Mutational analysis of a minibinder against a DUF448 domain-containing protein

The target is a DUF448 domain-containing protein from Brevibacterium.

Target sequence: MCIGCRGRAPAGQLLRLVSQPGSPPHVRVDPDRSLPGRGASIHRTEQCWSAALKKNAFARALRSPGIRVPDWASIDHGKWLSKMDTQQ

Starting binder sequence: PPPKYSKEEILDFFNFFVDNIFDDKDVRKKTKEKLVDAYEKNKDKDDDAMYDILDELIDEVAEEVQ

Predicted complex (target, then binder):
Amino acid sequence: MCIGCRGRAPAGQLLRLVSQPGSPPHVRVDPDRSLPGRGASIHRTEQCWSAALKKNAFARALRSPGIRVPDWASIDHGKWLSKMDTQQ
Amino acid sequence: PPPKYSKEEILDFFNFFVDNIFDDKDVRKKTKEKLVDAYEKNKDKDDDAMYDILDELIDEVAEEVQ
């Protein structure tokens, strides 16, 4: 279930998120679904990211009050797409 | 089996989010009362189910007041 819009979707359409330990902890994206621990899921859209921020859904879903959330631009700088395009 | 969280622990956790998300004093009060009621009605649930019930309640209120 997407924590932004609460819509259900296949796991492949949703970006997995985990809490990375720290002071404070921070949201870490897990596109390969390889990281351990409790995860949350969100649509790969700025709209769902913004909705989740407005209702503090990252902290609630990851059970981590005060968790740091990266800007959408940080996670959508095309890391996986750039990897395919920039292997030059 | 008894839950991992005490009533006080889980309600304090969600009360933090109520105060963080909502500015309206009446919304805060009513939402906290709804959390207590939902907790009391679902004592037979395990910690994860209880958490999901209370979390969904917060989300519903957030959609209502927007």

All structures and effects on binding described here are computed rather than measured, and only experiments could confirm them.

In the first round, the binder mutations Phe17Ser and Asp59Glu are together predicted to diminish binding. In the starting binder, Phe17 lies against target Asn56, Ala59 and Arg60, while Asp59 forms salt bridges with target Arg6, Lys55 and Arg60. The variant cannot be placed reliably, so either the missing ring or the longer acid could be responsible. The starting design remains the parent sequence.

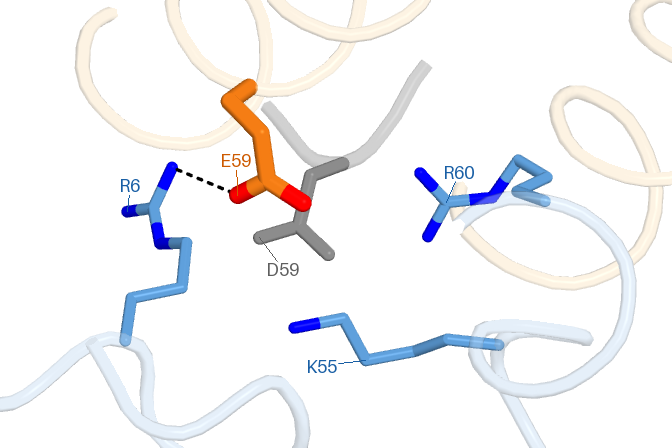
Asp59Glu near target Arg6, Lys55 and Arg60, with the old side chain in gray, the new one in orange and target residues in blue. Here and below, any dashes link polar atoms that lie close in one sampled model; only those that persist from model to model count as bonds in the text.

Round 2 combines Phe13Gln, Asn20Ser and Glu63Asp, and is predicted to be helpful. Binder residue 13 keeps its contact with target Pro65 but leaves target Arg63, which now pairs with binder Asp52. Binder residue 20 loses a hydrogen bond to target Asn56, and residue 63 a salt bridge to target Lys55. The new charge pair may outweigh these losses, although no single mutation can be credited. All three enter the parent sequence.

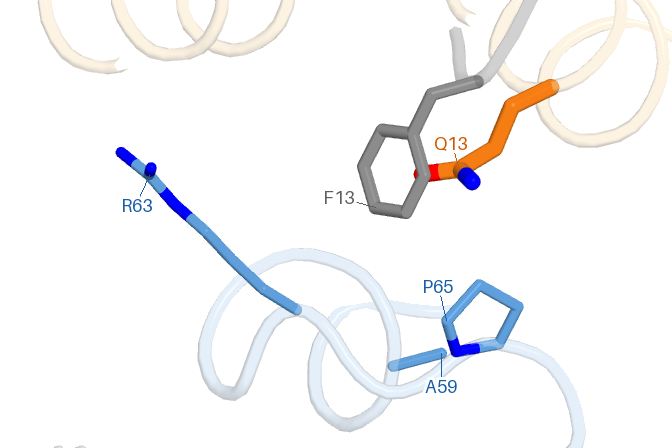
Phe13Gln with target Ala59, Arg63 and Pro65.

Ile21Tyr, in round 3, is predicted to be very harmful and is discarded. Ile21, on the binder's first helix, rests against target Lys55 and Asn56, whereas the tyrosine variant has no dependable binding geometry. The site probably suits a compact aliphatic group better than a long aromatic one.

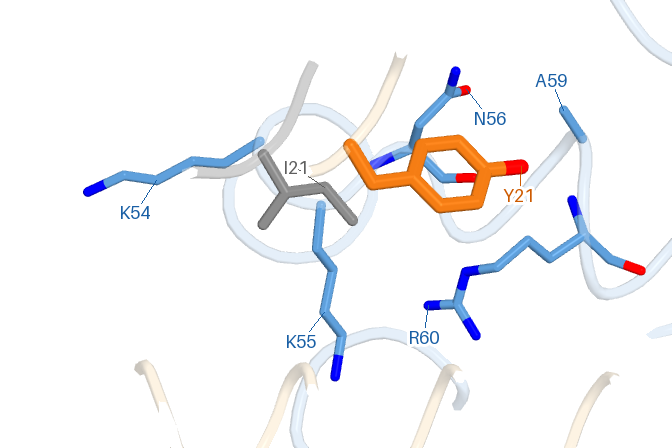
Ile21Tyr among target Lys54, Lys55, Asn56, Ala59 and Arg60.

Round 4 pairs Gln13Trp with Ile21Asp, which is predicted to diminish binding sharply. In the parent sequence, Gln13 touches target Pro65 and Ile21 touches target Lys55 and Asn56, but the variant's contacts are uncertain. Aspartate may lack the nonpolar surface needed here despite the nearby lysine, although the bulky tryptophan could also be at fault. Neither is kept.

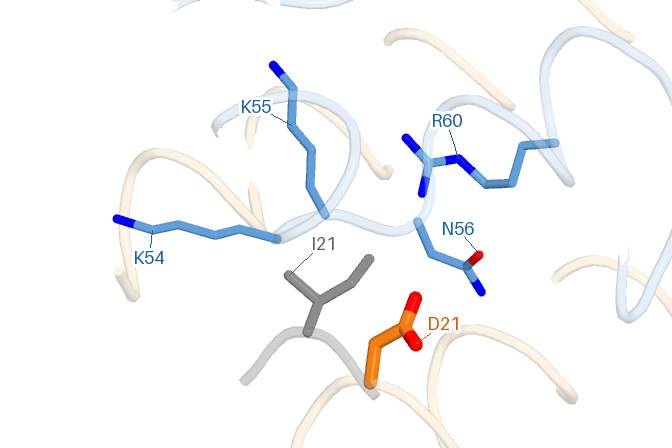
Ile21Asp beside target Lys54, Lys55, Asn56 and Arg60.

Leu11Lys and Phe17Trp, in round 5, are predicted to boost binding, and both are carried forward. In the parent sequence Phe17 by now contacts only target Arg60, whereas Trp17 spans target Ala59, Arg60 and Pro65. Binder Asp63 also gains a salt bridge to target Lys55. Binder residue 11 has no lasting target contact in either form, so the broader indole ring is the likelier explanation, though it is not tested alone.

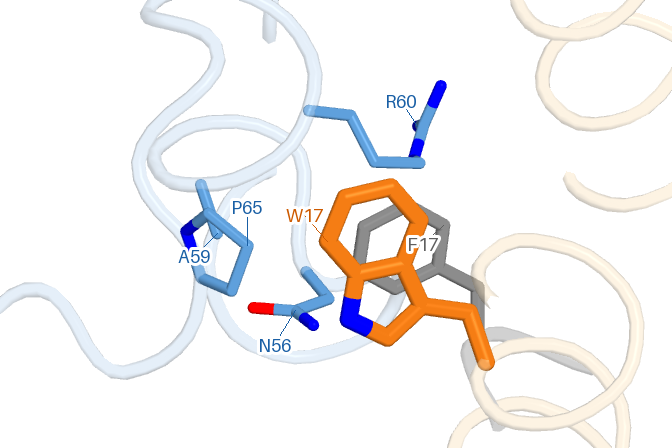
Phe17Trp with target Asn56, Ala59, Arg60 and Pro65.

Round 6 introduces Glu60Asp alone, and it is predicted to be helpful. On the binder's third helix, Glu60 only grazes target Arg6, but Asp60 forms a salt bridge with it. Binder Asp59 loses its own bridge to that arginine, and binder Asp63 its bridge to target Lys55. The shorter side chain seems to place its charge well enough to repay the exchange, and it joins the parent sequence.

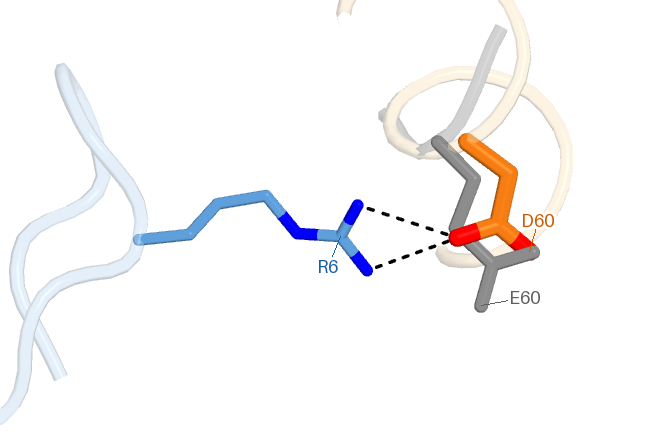
Glu60Asp next to target Arg6.

In round 7, Lys4Tyr and Glu33Ser are predicted to be harmless, leaving binding about the same. Binder residue 4 lies in a loop and residue 33 on the second helix, and neither engages the target consistently before or after mutation. The parent sequence is left as it is.

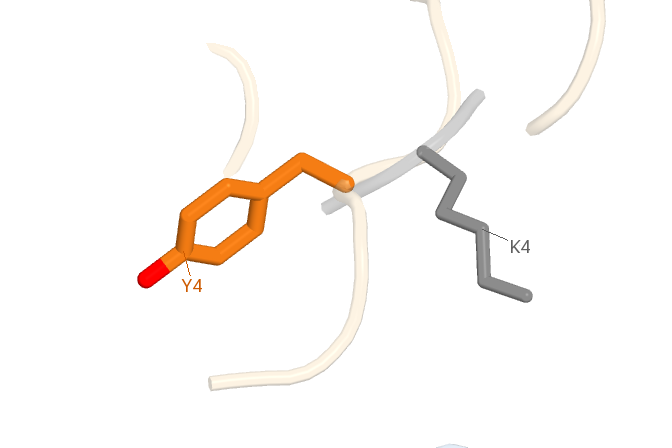
Lys4Tyr, with no target residue near enough to be drawn.

Phe14Gln and Ile58Trp follow in round 8, with a large predicted loss of binding, and are dropped. Binder Ile58 lies against target Arg60, which binder Phe14 also brushes. No reliable complex emerges for the variant. Tryptophan may crowd the arginine, or glutamine may weaken the nonpolar packing around it.

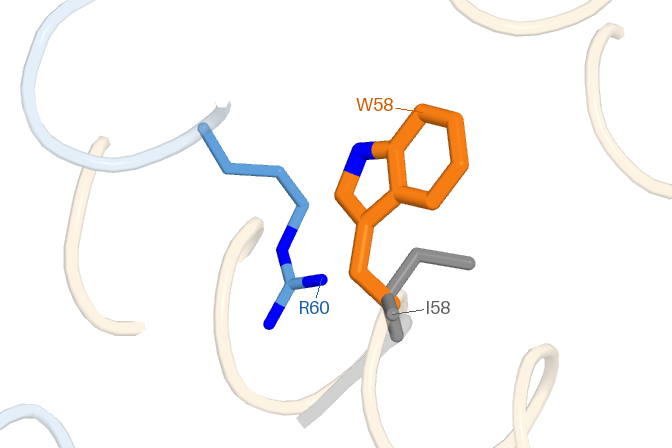
Ile58Trp next to target Arg60.

Round 9 tests Asp59Leu with Asp63Asn, a pair predicted to be strongly harmful. Binder Asp59 forms salt bridges with target Lys55 and Arg60 and meets target Arg6 through packing and a backbone hydrogen bond, while binder Asp63 now pairs with that same Arg6. The variant's placement is uncertain, plausibly because two negative charges are removed opposite a basic surface. Both aspartates stay.

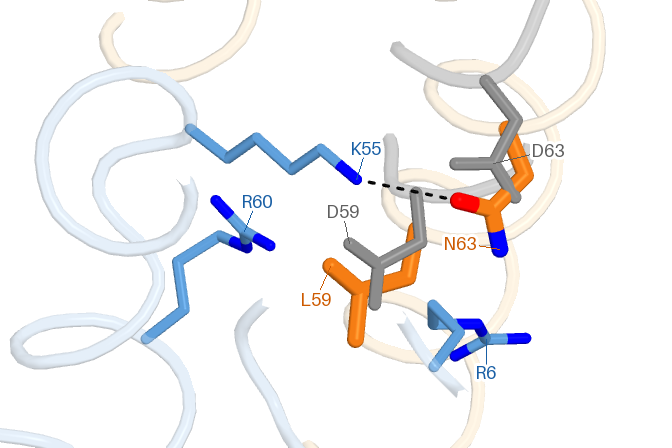
Asp59Leu and Asp63Asn with target Arg6, Lys55 and Arg60.

In round 10, Lys4Tyr returns alongside Ser20Gly, and the combination is predicted to boost binding. Binder Tyr4 again makes no persistent target contact, and Gly20 gives up the serine's faint contact with target Asn56. The contacts do not explain the gain. Round 7 points tentatively to the glycine without isolating it, and both mutations pass into the parent sequence.

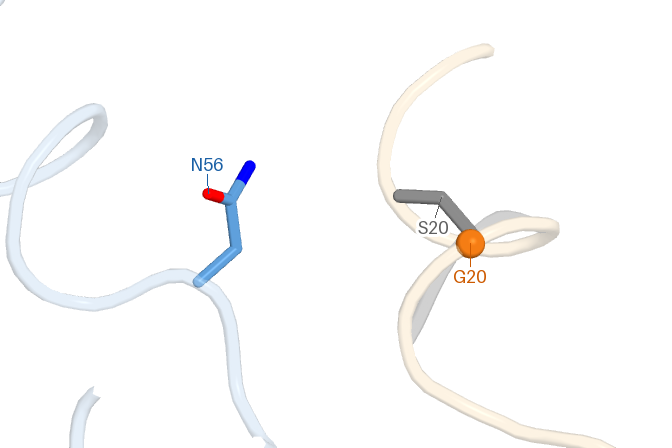
Ser20Gly near target Asn56.

Pro2Ala and Trp17Glu, in round 11, are predicted to diminish binding greatly and are not retained. Pro2, in a binder loop, has no stable contact with the target, whereas Trp17 covers target Ala59, Arg60 and Pro65. The variant has no trustworthy binding mode, and loss of the ring is the more plausible cause.

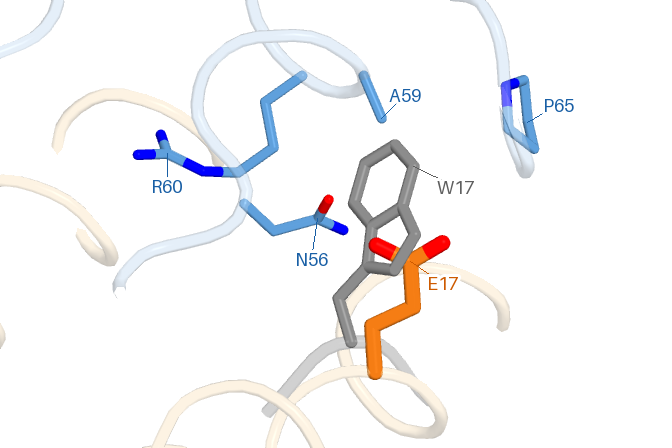
Trp17Glu, with the variant laid onto the earlier design's pose, near target Asn56, Ala59, Arg60 and Pro65.

Round 12 makes the single mutation Asp63Lys, which is predicted to be very harmful. The acid that pairs with target Arg6 becomes a positive residue, and the binder can no longer be positioned with confidence. Repulsion from the arginine is a reasonable inference. The parent sequence keeps Asp63.

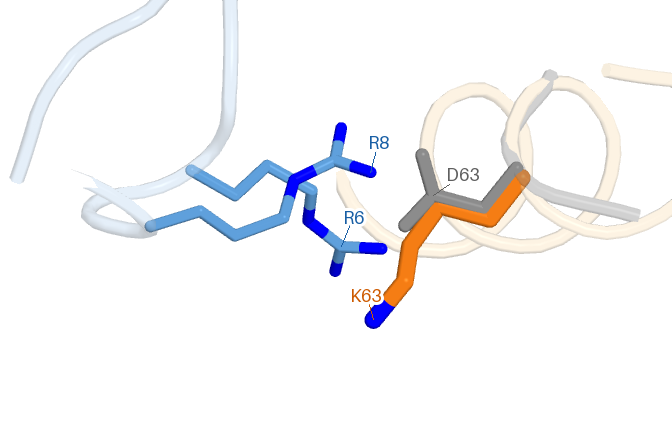
Asp63Lys, with the variant superimposed on the earlier design's pose, near target Arg6 and Arg8.

Trp17Glu is tried by itself in round 13, where it is predicted to diminish binding severely. The ring that lies across target Ala59, Arg60 and Pro65 is gone, and again no dependable complex results. This mutation is thus sufficient for a loss like that in round 11, and it is rejected. Even beside an arginine, this position appears to need packing surface more than an opposite charge.

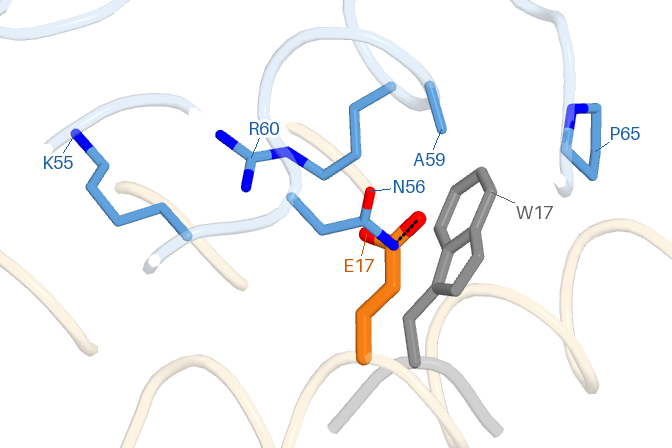
Trp17Glu among target Lys55, Asn56, Ala59, Arg60 and Pro65.

Round 14 introduces Ala62Pro, with a strongly harmful predicted effect. Binder Ala62 sits against target Lys55, and the variant's contacts cannot be assigned. Proline lacks the backbone amide hydrogen that a helix uses, so it may distort the third helix among the acids that face the target. Alanine is retained.

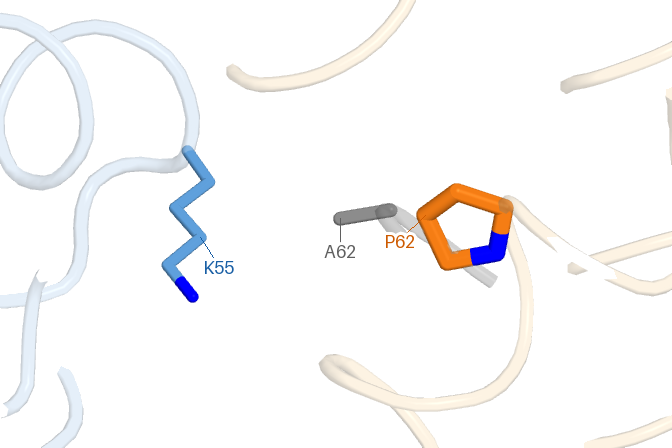
Ala62Pro, with the variant laid onto the earlier design's pose, beside target Lys55.

Trp17Tyr and Asp63Asn, in round 15, are predicted to be harmful and are set aside. Binder Tyr17 still contacts target Ala59 and Arg60 but exchanges target Pro65 for Asn56. Binder Asn63 hydrogen-bonds to target Lys55 in place of the salt bridge to target Arg6. Elsewhere, binder Tyr5 gains packing and a backbone hydrogen bond with target Arg63, and binder Asp59 regains its bridge to target Arg6. These additions apparently fail to offset the smaller ring, the lost charge or both.

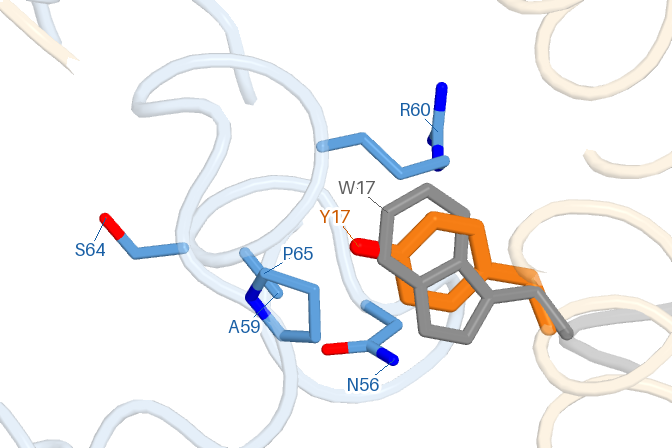
Trp17Tyr with target Asn56, Ala59, Arg60, Ser64 and Pro65.

For Asp59Trp with Asp63Glu, in round 16, the prediction is much diminished binding. The two binder aspartates together engage target Arg6, Lys55 and Arg60, and the variant yields no reliable arrangement. Since glutamate preserves the charge at position 63, suspicion falls mainly on the bulky, neutral tryptophan, though the effects are not separated. The parent sequence is unchanged.

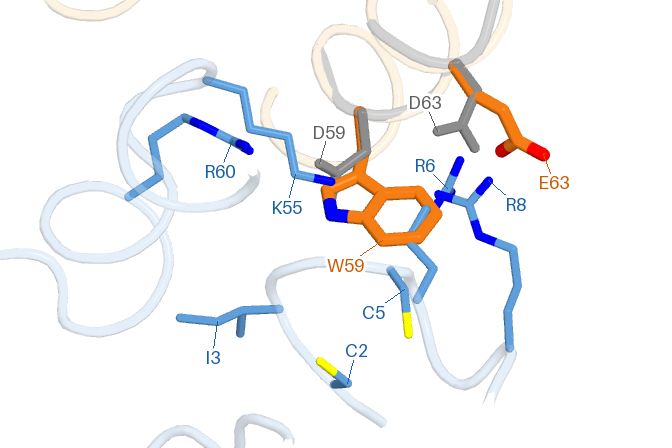
Asp59Trp and Asp63Glu with target residues including Arg6, Arg8, Lys55 and Arg60.

Round 17 combines Glu56Arg and Asp63Val, which are predicted to be highly harmful. Binder residue 56 loses a marginal contact with target Arg6, residue 63 loses its salt bridge to the same arginine, and the binder shifts on the target. Both mutations make the third helix less negative, which probably weakens its attraction to this basic patch. Neither is adopted.

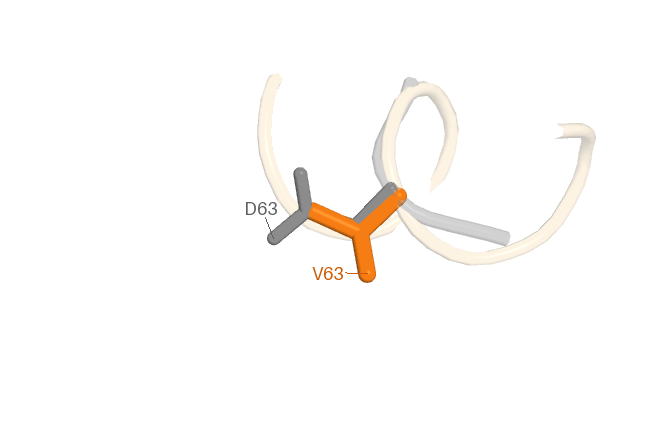
Asp63Val, with the old binder laid onto the new pose and no target residue close enough to be drawn.

In round 18, Tyr5Phe, Ile21Leu and Asp48Asn are predicted to diminish binding markedly and are discarded. In the parent sequence, Tyr5 skims target Pro65, Ile21 meets target Lys55 and Asn56, and Asp48 pairs with target Arg63. Each mutation is chemically modest, yet the variant has no well-defined placement. The lost hydroxyl, the altered branching and the lost charge could each contribute.

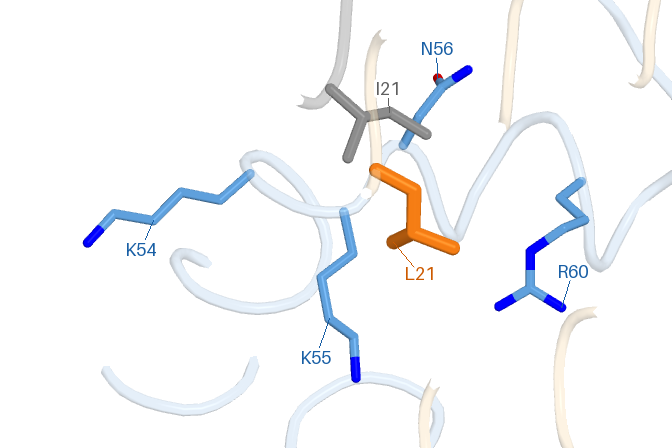
Ile21Leu near target Lys54, Lys55, Asn56 and Arg60.

Round 19 brings Phe14Met and Asp60Asn, and is predicted to be very harmful. Binder Phe14, which in this parent sequence lies against target Arg60, gives way to a methionine with no sustained target contact. Binder Asn60 makes a hydrogen bond to target Arg6 where the aspartate makes a salt bridge. Binder Asp59 recovers its bridge to that arginine, apparently without making up the difference, and neither mutation is kept.

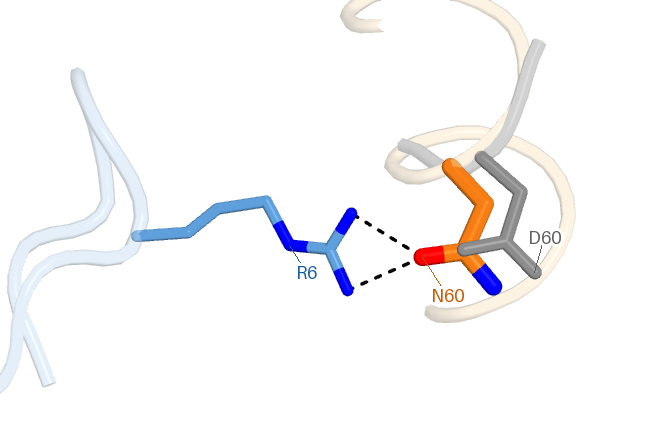
Asp60Asn next to target Arg6.

The best design is therefore the one from round 10, which is predicted to bind far better than the starting binder and has a confidently modelled interface. It carries Lys4Tyr, Leu11Lys, Phe13Gln, Phe17Trp, Asn20Gly, Glu60Asp and Glu63Asp.

Final binder sequence: PPPYYSKEEIKDQFNFWVDGIFDDKDVRKKTKEKLVDAYEKNKDKDDDAMYDILDELIDDVADEVQ

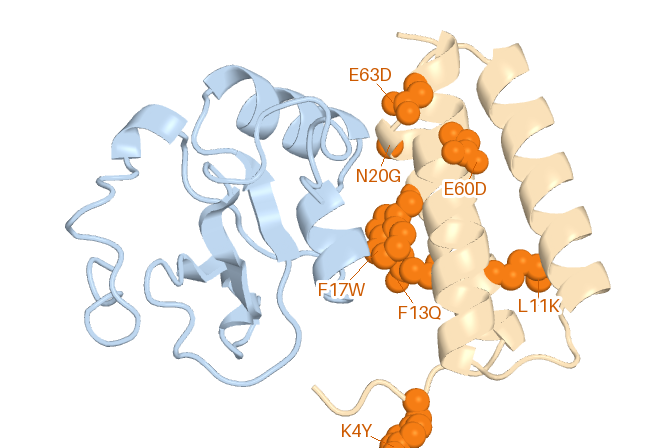
The whole final complex, with the target in pale blue, the binder in pale orange and side chains that differ from the start as orange spheres.

The predictions favor a binder that meets this basic site with an acidic third helix. Binder Asp48 and Asp52 pair with target Arg63, binder Asp55 with target Arg60, binder Asp59 with target Lys55 and Arg60, and binder Asp60 and Asp63 with target Arg6. Single mutations support aspartate over glutamate at binder position 60 and over lysine at position 63. The case for the other acids rests on modelled contacts or combined mutations.

They also favor nonpolar packing around target Arg60, supplied by binder Phe14, Trp17, Ile58 and Tyr51, the last of which also hydrogen-bonds to that arginine's backbone. Binder position 17 does best with a broad aromatic ring reaching target Ala59 and Pro65, and position 13 accepts glutamine beside the same proline. Against target Lys55, the preferred binder residues are isoleucine at 21 and alanine at 62. The predictions argue against neutralizing or reversing the interface acids, placing a small polar or acidic residue at binder position 17, or putting proline at 62. They likewise disfavor a bulky aromatic at binder position 21 and, less certainly, at 58 or 59.